Target, a 3'-5' exonuclease from Yersinia: MNNLMIDIETLSQQQNAAIATIAAAFFDPTSGEVGAKFYARLDWEEDIKKGGHFSPNTIKWWLRQSSEARAEIVTDNNEHTCVALTDFYDFIIKHKPENFPLYVWAKSPSFDLAIIREAFVRYSISTAVVWKYWDERDVRTVEAIGKMLGILPRAKAKPTHHAMNDVHDQILAVSSVITRINSEFNLPPFGYEEETK

Starting nanobody (VHH): QVQLVESGGGLVQAGGSLRLSCAASGFTYRTSTMHWYRQAPGKEREWVAAIQTDSGRTHYADSVKGRFTISRDNAKNTVYLQMNSLKPEDTAVYYCNVEEKDEDGITTEYWGQGTQVTVSS

The predicted pose of the binder on its target:
Amino acid sequence: MNNLMIDIETLSQQQNAAIATIAAAFFDPTSGEVGAKFYARLDWEEDIKKGGHFSPNTIKWWLRQSSEARAEIVTDNNEHTCVALTDFYDFIIKHKPENFPLYVWAKSPSFDLAIIREAFVRYSISTAVVWKYWDERDVRTVEAIGKMLGILPRAKAKPTHHAMNDVHDQILAVSSVITRINSEFNLPPFGYEEETK
Amino acid sequence: QVQLVESGGGLVQAGGSLRLSCAASGFTYRTSTMHWYRQAPGKEREWVAAIQTDSGRTHYADSVKGRFTISRDNAKNTVYLQMNSLKPEDTAVYYCNVEEKDEDGITTEYWGQGTQVTVSS
């Protein structure tokens, strides 16, 4: 599998935001099959000490969320951020394809992936991003196409605010659209052609 | 059950060295991270260093980087903190901590009793 879905929860909307959770899963966008998974709850208080940003507006937003959503980010059952980010880096390296590009998906890359890149820099884990910026993929764009084509419902679905559940929902949305497009055009599985090139 | 026993604390002059030990039992090495924390009187507990069991990766707080070295003896199930160039501000109770992560990514923490380090000027 050469596609990775990522979702994070944060204490700010800035690129240097302190990260509260990381969820990720490898998947096949042409079937919706889920491979290796990663989940971590981060000690964002330690991340703030290291230079992670938190904002009053984001804090107010969290205070308005359900008790279940808040419990995911306010817990003693978390990891030190340097350990969790190192584990996440190692998870990507262990499971990424040898001979294919790694495509990395988020809702949106300009938020989730940008914040993770800044965190890797902040913790000196790697100056080289494990994926190239042109291999980034946007769940929102695929969803918009799916809604326009009638593949996805136009009604607004309520998000769960649980990072791993959001990963599964995003995989389902993306794979539903791609599977439908492939069926309409009798195309080979999307995302595997890079080996032959 | 996880048990953590710290040793090696004591009184030392500024510029001196100490080696702390944390002997652990009752957990599987391959899914845990071992930490050192410290707490000075009247201050919040401060993270010091970590070592990851499977990768051997080490991490340090900025305040101790270059002076402290965390290491592990897998055969003895023991983690060490080598503290060099000690300063009076390093005076604290030092705690061993283990983070054990399950298959769902949820961590459980275990703490030792602490060992006193006192650095005299």
């Amino acid at each position: 599998m050469n596609n990775l879905m990522i979702d994070i929860e944060t204490l700010s909307q800035q690129q240097n935001a302190a990260i509260a959770t990381i969820a990720a899963a490898f998947f096949d966008p042409t079937s919706g099959e889920v491979g290796a998974k990663f989940y971590a709850r981060l000690d964002w208080e330690e991340d703030i000490k290291k230079g992670g940003h938190f904002s009053p507006n984001t804090i107010k937003w969290w205070l308005r969320q359900s008790s279940e959503a808040r419990a995911e980010i306010v817990t003693d059952n978390n990891e030190h951020t340097c350990v969790a980010l190192t584990d996440f880096y190692d998870f990507i390296i262990k499971h990424k394809p040898e001979n294919f590009p790694l495509y990395v998906w988020a809702k949106s890359p300009s938020f989730d992936l940008a914040i993770i890149r800044e965190a890797f820099v902040r913790y000196s884990i790697s100056t080289a991003v494990v994926w190239k910026y042109w291999d980034e993929r946007d769940v929102r764009t695929v969803e918009a196409i799916g809604k326009m084509l009638g593949i996805l419902p136009r009604a607004k679905a309520k998000p769960t605010h649980h990072a791993m559940n959001d990963v599964h929902d995003q995989i389902l949305a993306v794979s539903s659209v791609i599977t439908r497009i492939n069926s309409e055009f009798n195309l080979p599985p999307f995302g595997y052609e890079e080996e032959t090139k | 059950q996880v048990q953590l026993v710290e040793s090696g604390g004591g009184l030392v002059q500024a510029g001196g060295s100490l080696r702390l030990s944390c002997a652990a039992s009752g957990f599987t090495y391959r899914t845990s991270t071992m930490h050192w924390y410290r707490q000075a009187p009247g201050k919040e507990r401060e993270w010091v260093a970590a070592i990851q069991t499977d990768s051997g990766r080490t991490h340090y707080a900025d305040s101790v980087k270059g002076r402290f070295t965390i290491s592990r003896d897998n055969a003895k199930n023991t983690v060490y903190l080598q503290m060099n160039s000690l300063k009076p501000e390093d005076t604290a109770v030092y705690y061993c901590n283990v983070e054990e992560k399950d298959e769902d990514g949820i961590t459980t923490e275990y703490w030792g009793q602490g060992t006193q380090v006192t650095v005299s000027s």

The site combined a helical face of the target (Cys82, Val83, Thr86, Asp87, Asp90, Lys94), a strand (Lys37 to Tyr39) and a loop (Asn77 to His80). The nanobody's CDR1 and CDR2 began against the helix, with CDR3 along the strand and loop. Numbering runs sequentially along each chain, without an antibody scheme.

All structures were predicted, and every effect on binding was judged from a model's scoring of the interface, without experiment. Each step edited the template, the best nanobody up to that point.

## Step 1: position 101

Lys101→Arg in CDR3 increased predicted affinity and entered the template. Lysine had formed a salt bridge with target Glu79 and a hydrogen bond to the Tyr39 backbone. Arginine kept both, lay against target Phe38 and added a salt bridge to Asp87. Its broad guanidinium group probably suited a spot between two carboxylates.

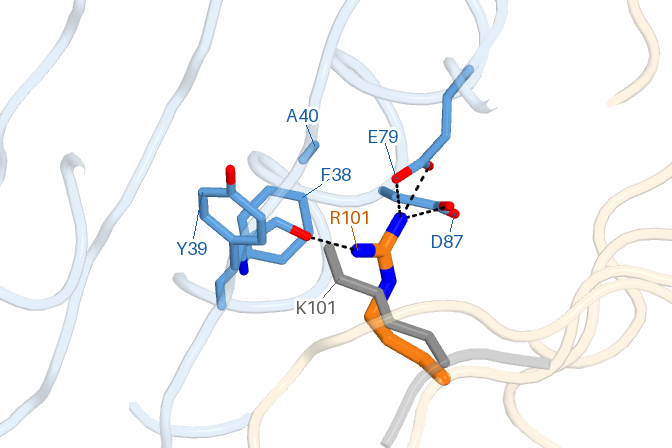
Lys101→Arg near target Phe38, Tyr39, Glu79 and Asp87, with the old side chain gray, the new one orange and target residues blue. Dashes in these pictures mark polar contacts in a single prediction; only those that persist from model to model count as bonds in the text.

## Step 2: positions 33 and 57

Thr33→Ile in CDR1 with Arg57→Leu in CDR2 was far inferior by the score. Threonine had touched target Val83, while arginine had rested on Thr86 and paired with Asp90. The variant could not be placed reliably. Leucine could not supply the salt bridge, but the bulkier isoleucine may equally have been responsible.

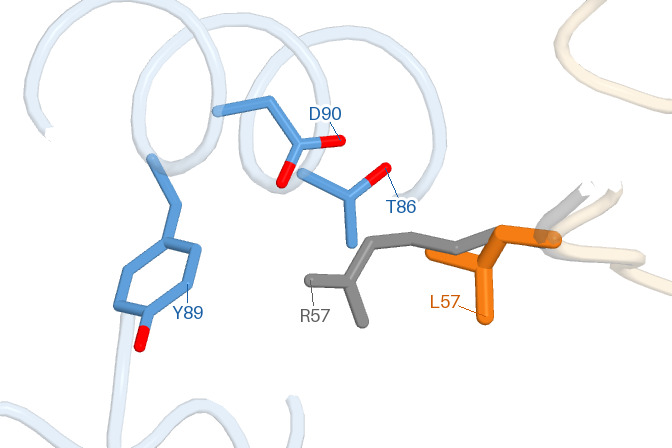
Arg57→Leu, overlaid on the template's pose, beside target Thr86 and Asp90.

## Step 3: positions 59 and 99

With His59→Tyr in CDR2 and Glu99→His in CDR3, predicted affinity decreased sharply. Tyrosine reached target Asp90 but gave up histidine's contacts with Cys82 and Val83 and its hydrogen bond to Thr86. The new His99 replaced a repulsion from target Glu79 with a hydrogen bond. Binder Gln52 also lost its hold on Val83 and Thr86, so a disturbed fit along the helix may have outweighed the gains.

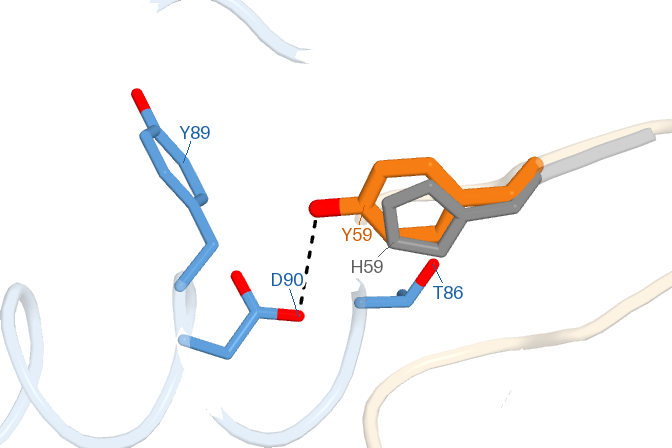
His59→Tyr beside target Thr86, Tyr89 and Asp90.

## Step 4: positions 57, 107 and 109

Arg57→Gln, together with Thr107→Asp and Glu109→Asp in CDR3, scored as far inferior and left the binding pose uncertain. Glutamine removed the charge that had paired with target Asp90. Aspartate at 107 put an acid where threonine had leaned on target Glu79, a plausible source of repulsion. Binder Glu109 had only grazed target Asn77.

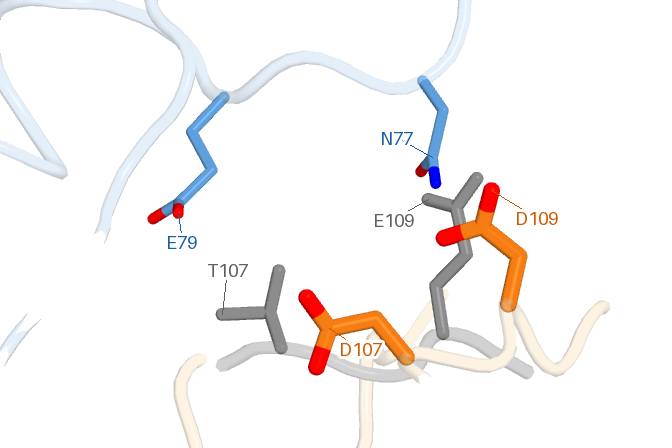
Thr107→Asp and Glu109→Asp, overlaid on the template's pose, near target Asn77 and Glu79.

## Step 5: positions 31, 107 and 109

Predicted affinity decreased steeply for Thr31→Phe in CDR1 combined with Thr107→Asp and Glu109→Leu. No dependable pose emerged. Binder positions 31 and 109 had made only glancing contact with target Lys94 and Asn77. Suspicion again fell on the acid beside target Glu79, though neither step isolated it.

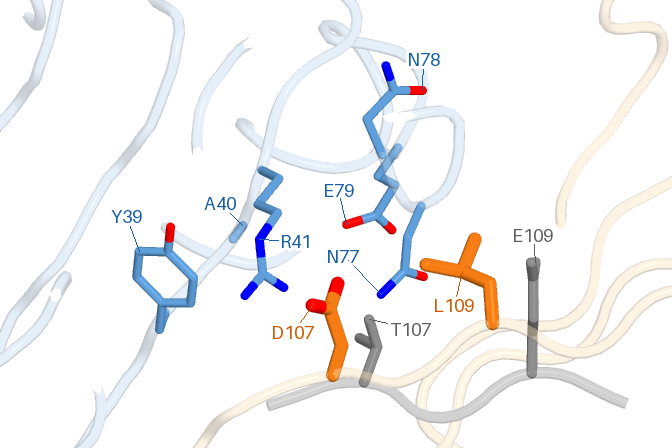
Thr107→Asp and Glu109→Leu near target Tyr39 and Asn77 to Glu79.

## Step 6: position 106

Ile106→Glu in CDR3 was inferior by the score. Glutamate stayed against target Tyr39, as isoleucine had, and gained a salt bridge to Arg41. That pair may have been worth less than the cost of stripping water from a carboxylate and losing a nonpolar surface against the ring.

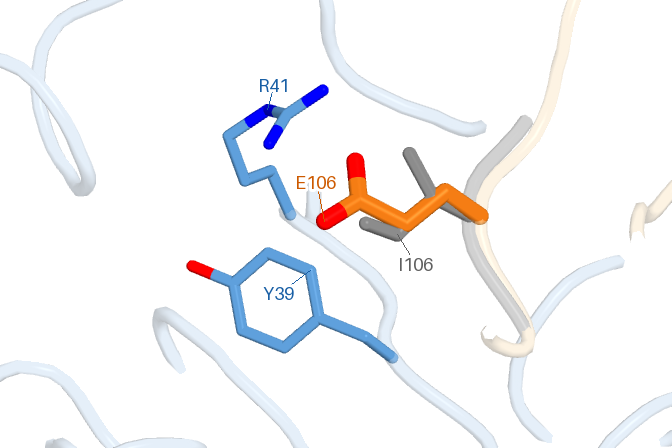
Ile106→Glu beside target Tyr39 and Arg41.

## Step 7: positions 55, 59 and 109

Ser55→Ala and His59→Asn in CDR2, with Glu109→Arg, decreased predicted affinity. Alanine, like serine, only brushed target Asp90, and arginine gained a hydrogen bond to the target's Asn78 backbone. The smaller asparagine kept target Cys82 but lost Val83 and Thr86, as did binder Gln52. Looser contact between CDR2 and the helix was a possible cause.

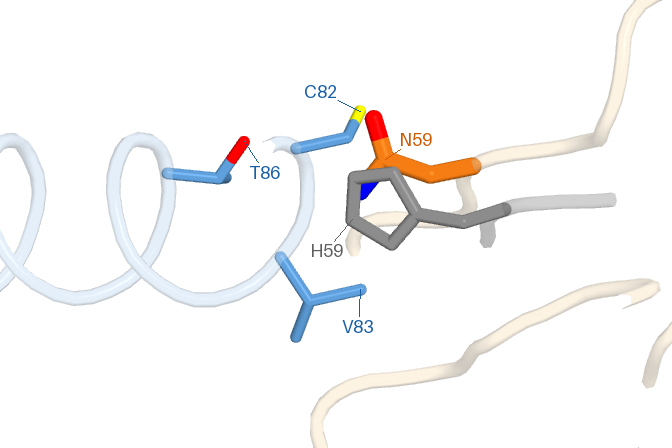
His59→Asn beside target Cys82, Val83 and Thr86.

## Step 8: positions 101 and 107

The score rated Arg101→Tyr plus Thr107→Glu far inferior, and the model found no convincing placement. Tyrosine could not reproduce arginine's salt bridges to target Glu79 and Asp87, while glutamate brought negative charge next to Glu79. Both edits ran against the acidity of this patch, and their shares could not be separated.

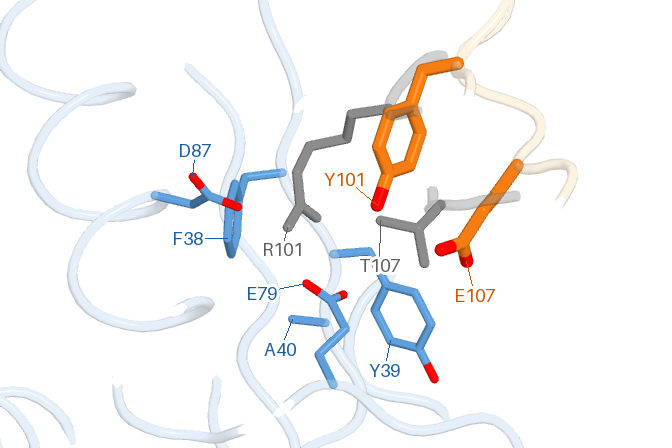
Arg101→Tyr and Thr107→Glu, overlaid on the template's pose, near target Phe38, Tyr39, Glu79 and Asp87.

## Step 9: positions 31 and 59

Thr31→Ile and His59→Leu brought a large decrease in predicted affinity, with no trustworthy pose. Threonine had scarcely reached target Lys94, whereas histidine had covered Cys82, Val83 and Thr86. Leucine lacked both the flat ring and the ability to hydrogen bond to Thr86, which may have mattered, although the CDR1 edit could also have contributed.

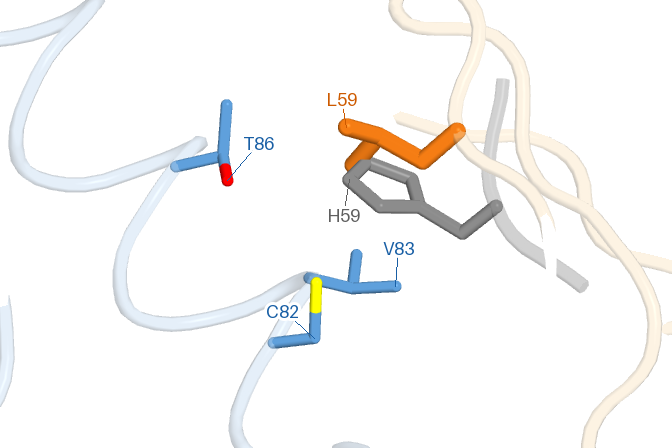
His59→Leu near target Cys82, Val83 and Thr86.

## Step 10: positions 57, 101 and 104

A variant with Arg57→Val, Arg101→Trp and the CDR3 edit Asp104→Ser was far inferior by the score. The original residues had formed salt bridges to the target: Arg57 to Asp90, Arg101 to Glu79 and Asp87, and Asp104 to Lys37. All the replacements were neutral, and this combined loss of charge pairing may explain why the pose became unreliable.

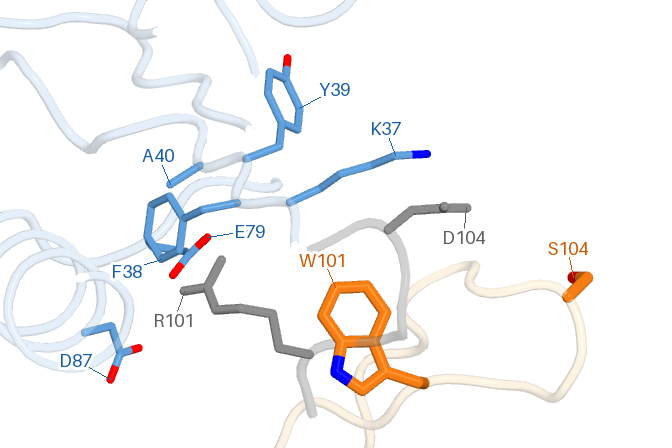
Arg101→Trp and Asp104→Ser, overlaid on the template's pose, near target Lys37, Tyr39, Glu79 and Asp87.

## Step 11: positions 33, 99 and 106

Predicted affinity increased with Thr33→Ser, Glu99→Arg and Ile106→Tyr, and all three joined the template. Glutamate had sat close to the like charge of target Glu79; arginine lay against that residue and hydrogen bonded to the Asn78 backbone. Tyrosine preserved the contact with target Tyr39, while serine touched Val83 more lightly than threonine had. The charge reversal was an appealing explanation, but it was not tested alone.

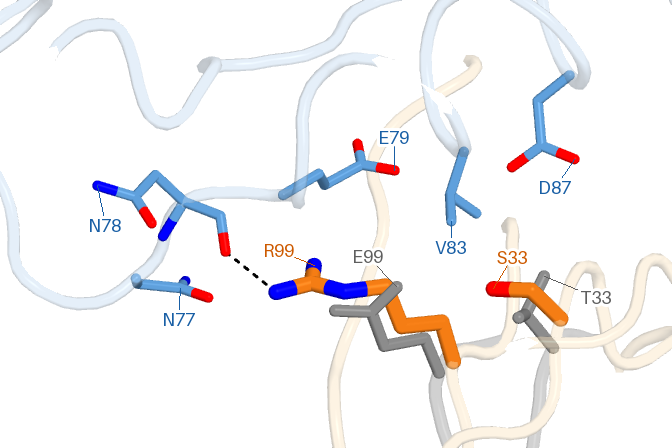
Glu99→Arg and Thr33→Ser near target Asn78, Glu79, Val83 and Asp87.

## Step 12: positions 52 and 54

Gln52→Asn with Asp54→Met, both in CDR2, was superior by the score and became the template. Asparagine retained the hydrogen bond to the target's Val83 backbone and the contact with Thr86, losing the bond to Asp87. Aspartate had made no lasting contact, whereas methionine settled against target Asp90 and Lys94, plausibly adding buried surface while removing an acid near Asp90.

Elsewhere, binder Arg57 gained a hydrogen bond to the target's Tyr123 backbone, and binder Arg99 one to Asn77.

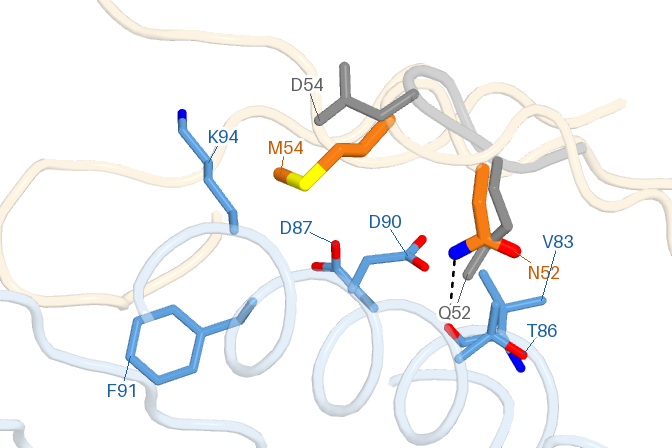
Gln52→Asn and Asp54→Met along target Val83, Thr86, Asp87, Asp90 and Lys94.

## Step 13: positions 103, 107 and 109

The CDR3 edits Glu103→Tyr, Thr107→His and Glu109→His decreased predicted affinity. Position 103 remained at the fringe of target Lys37, and 109 drew back from Asn77. His107 gained hydrogen bonds to target Glu79 and Asp87, but binder Arg99 lost its contacts with Asn77, Asn78 and Glu79. The histidine may have displaced a more useful partner for that loop.

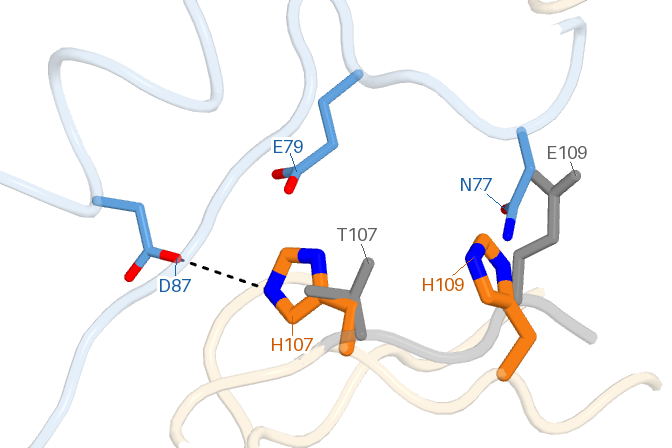
Thr107→His and Glu109→His near target Asn77, Glu79 and Asp87.

## Step 14: positions 32, 99 and 106

Ser32→Arg in CDR1, with Arg99→His and Tyr106→Phe, proved far inferior by the score. Serine had skimmed target Asp87, and its replacement found no steady partner. Histidine still touched target Glu79 but lacked Arg99's hydrogen bonds to Asn77 and Asn78. Phenylalanine kept target Tyr39 and added His162 and Met164, while binder Met54 left Lys94. As in step 13, the decline accompanied lost bonds to the loop, suggesting that they mattered.

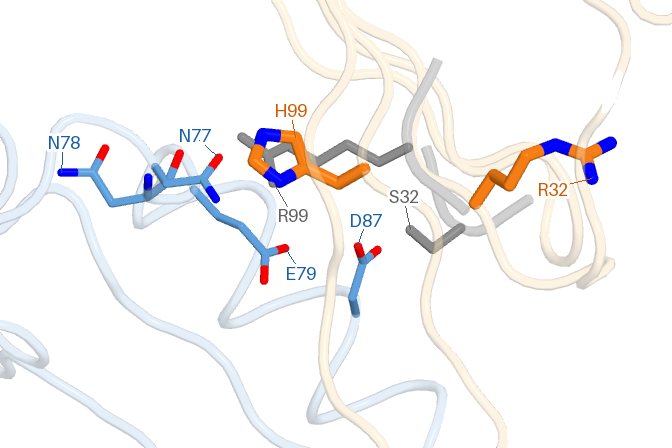
Arg99→His and Ser32→Arg near target Asn77, Asn78, Glu79 and Asp87.

## Step 15: position 109

Glu109→Tyr left predicted affinity about unchanged and was not kept. Tyrosine rested on target Asn77 as glutamate had, and binder Arg99 lost its hydrogen bond to that residue. Neither the charge at 109 nor that single bond appeared essential.

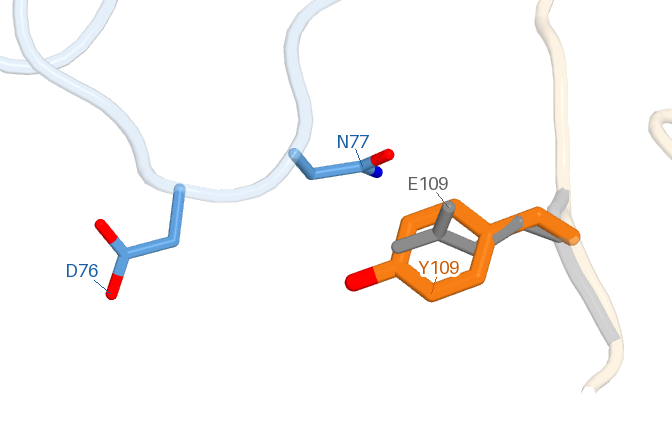
Glu109→Tyr beside target Asp76 and Asn77.

## Step 16: position 57

Arg57→Thr was roughly equivalent by the score, so the template stayed as it was. Threonine maintained contact with target Thr86 but dropped the hydrogen bonds to the Tyr123 and Ser124 backbone. Arginine, which no longer paired with target Asp90, seemed dispensable here, a reason for caution in blaming its removal for steps 2, 4 and 10.

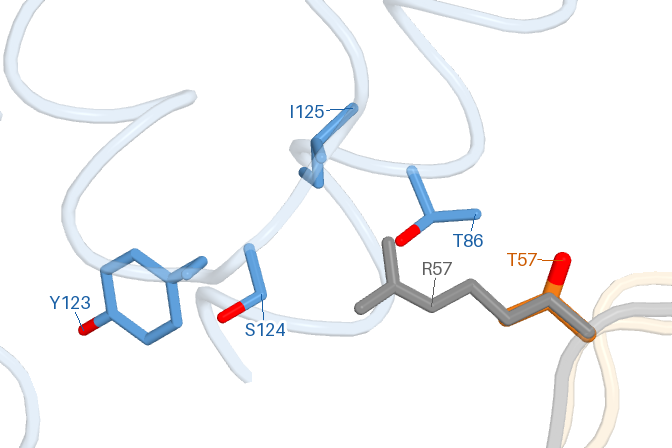
Arg57→Thr near target Thr86, Tyr123 and Ser124.

## The final design

The best design came from step 12 and carried Thr33→Ser, Gln52→Asn, Asp54→Met, Glu99→Arg, Lys101→Arg and Ile106→Tyr. It was far superior to the start by the score, with a confidently predicted interface.

Final sequence: QVQLVESGGGLVQAGGSLRLSCAASGFTYRTSSMHWYRQAPGKEREWVAAINTMSGRTHYADSVKGRFTISRDNAKNTVYLQMNSLKPEDTAVYYCNVRERDEDGYTTEYWGQGTQVTVSS

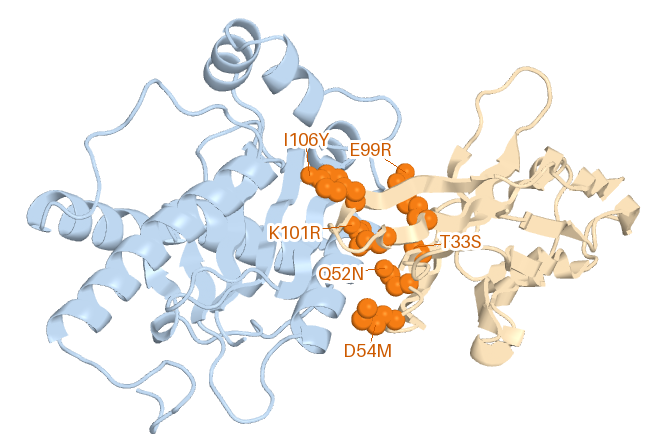
The final complex, with the target pale blue, the binder pale orange and side chains that differ from the start as orange spheres.

## What the target wanted

The predictions favored positive charge facing target Glu79 and Asp87. Arginine at binder position 101 had the clearest support, improving on lysine as a lone edit. The best design also used Arg99 to hydrogen bond to the target loop, Asp104 to pair with target Lys37, and an uncharged ring at 106 against target Tyr39.

Along the target helix, the favored combination was a small Ser33, Asn52 bonding to the Val83 backbone, a flexible nonpolar Met54 over Asp90 and Lys94, and His59 covering Cys82 and Val83. None of these was established individually. Binder positions 57 and 109 tolerated threonine and tyrosine, respectively.

The predictions disfavored glutamate at binder position 106. Variants with an acid at 107, histidine at 99, an aromatic at 101 or a replacement for His59 also consistently scored lower, although always with other edits present. New polar contacts were no guarantee of higher predicted affinity, particularly when existing contacts with the helix or loop were lost.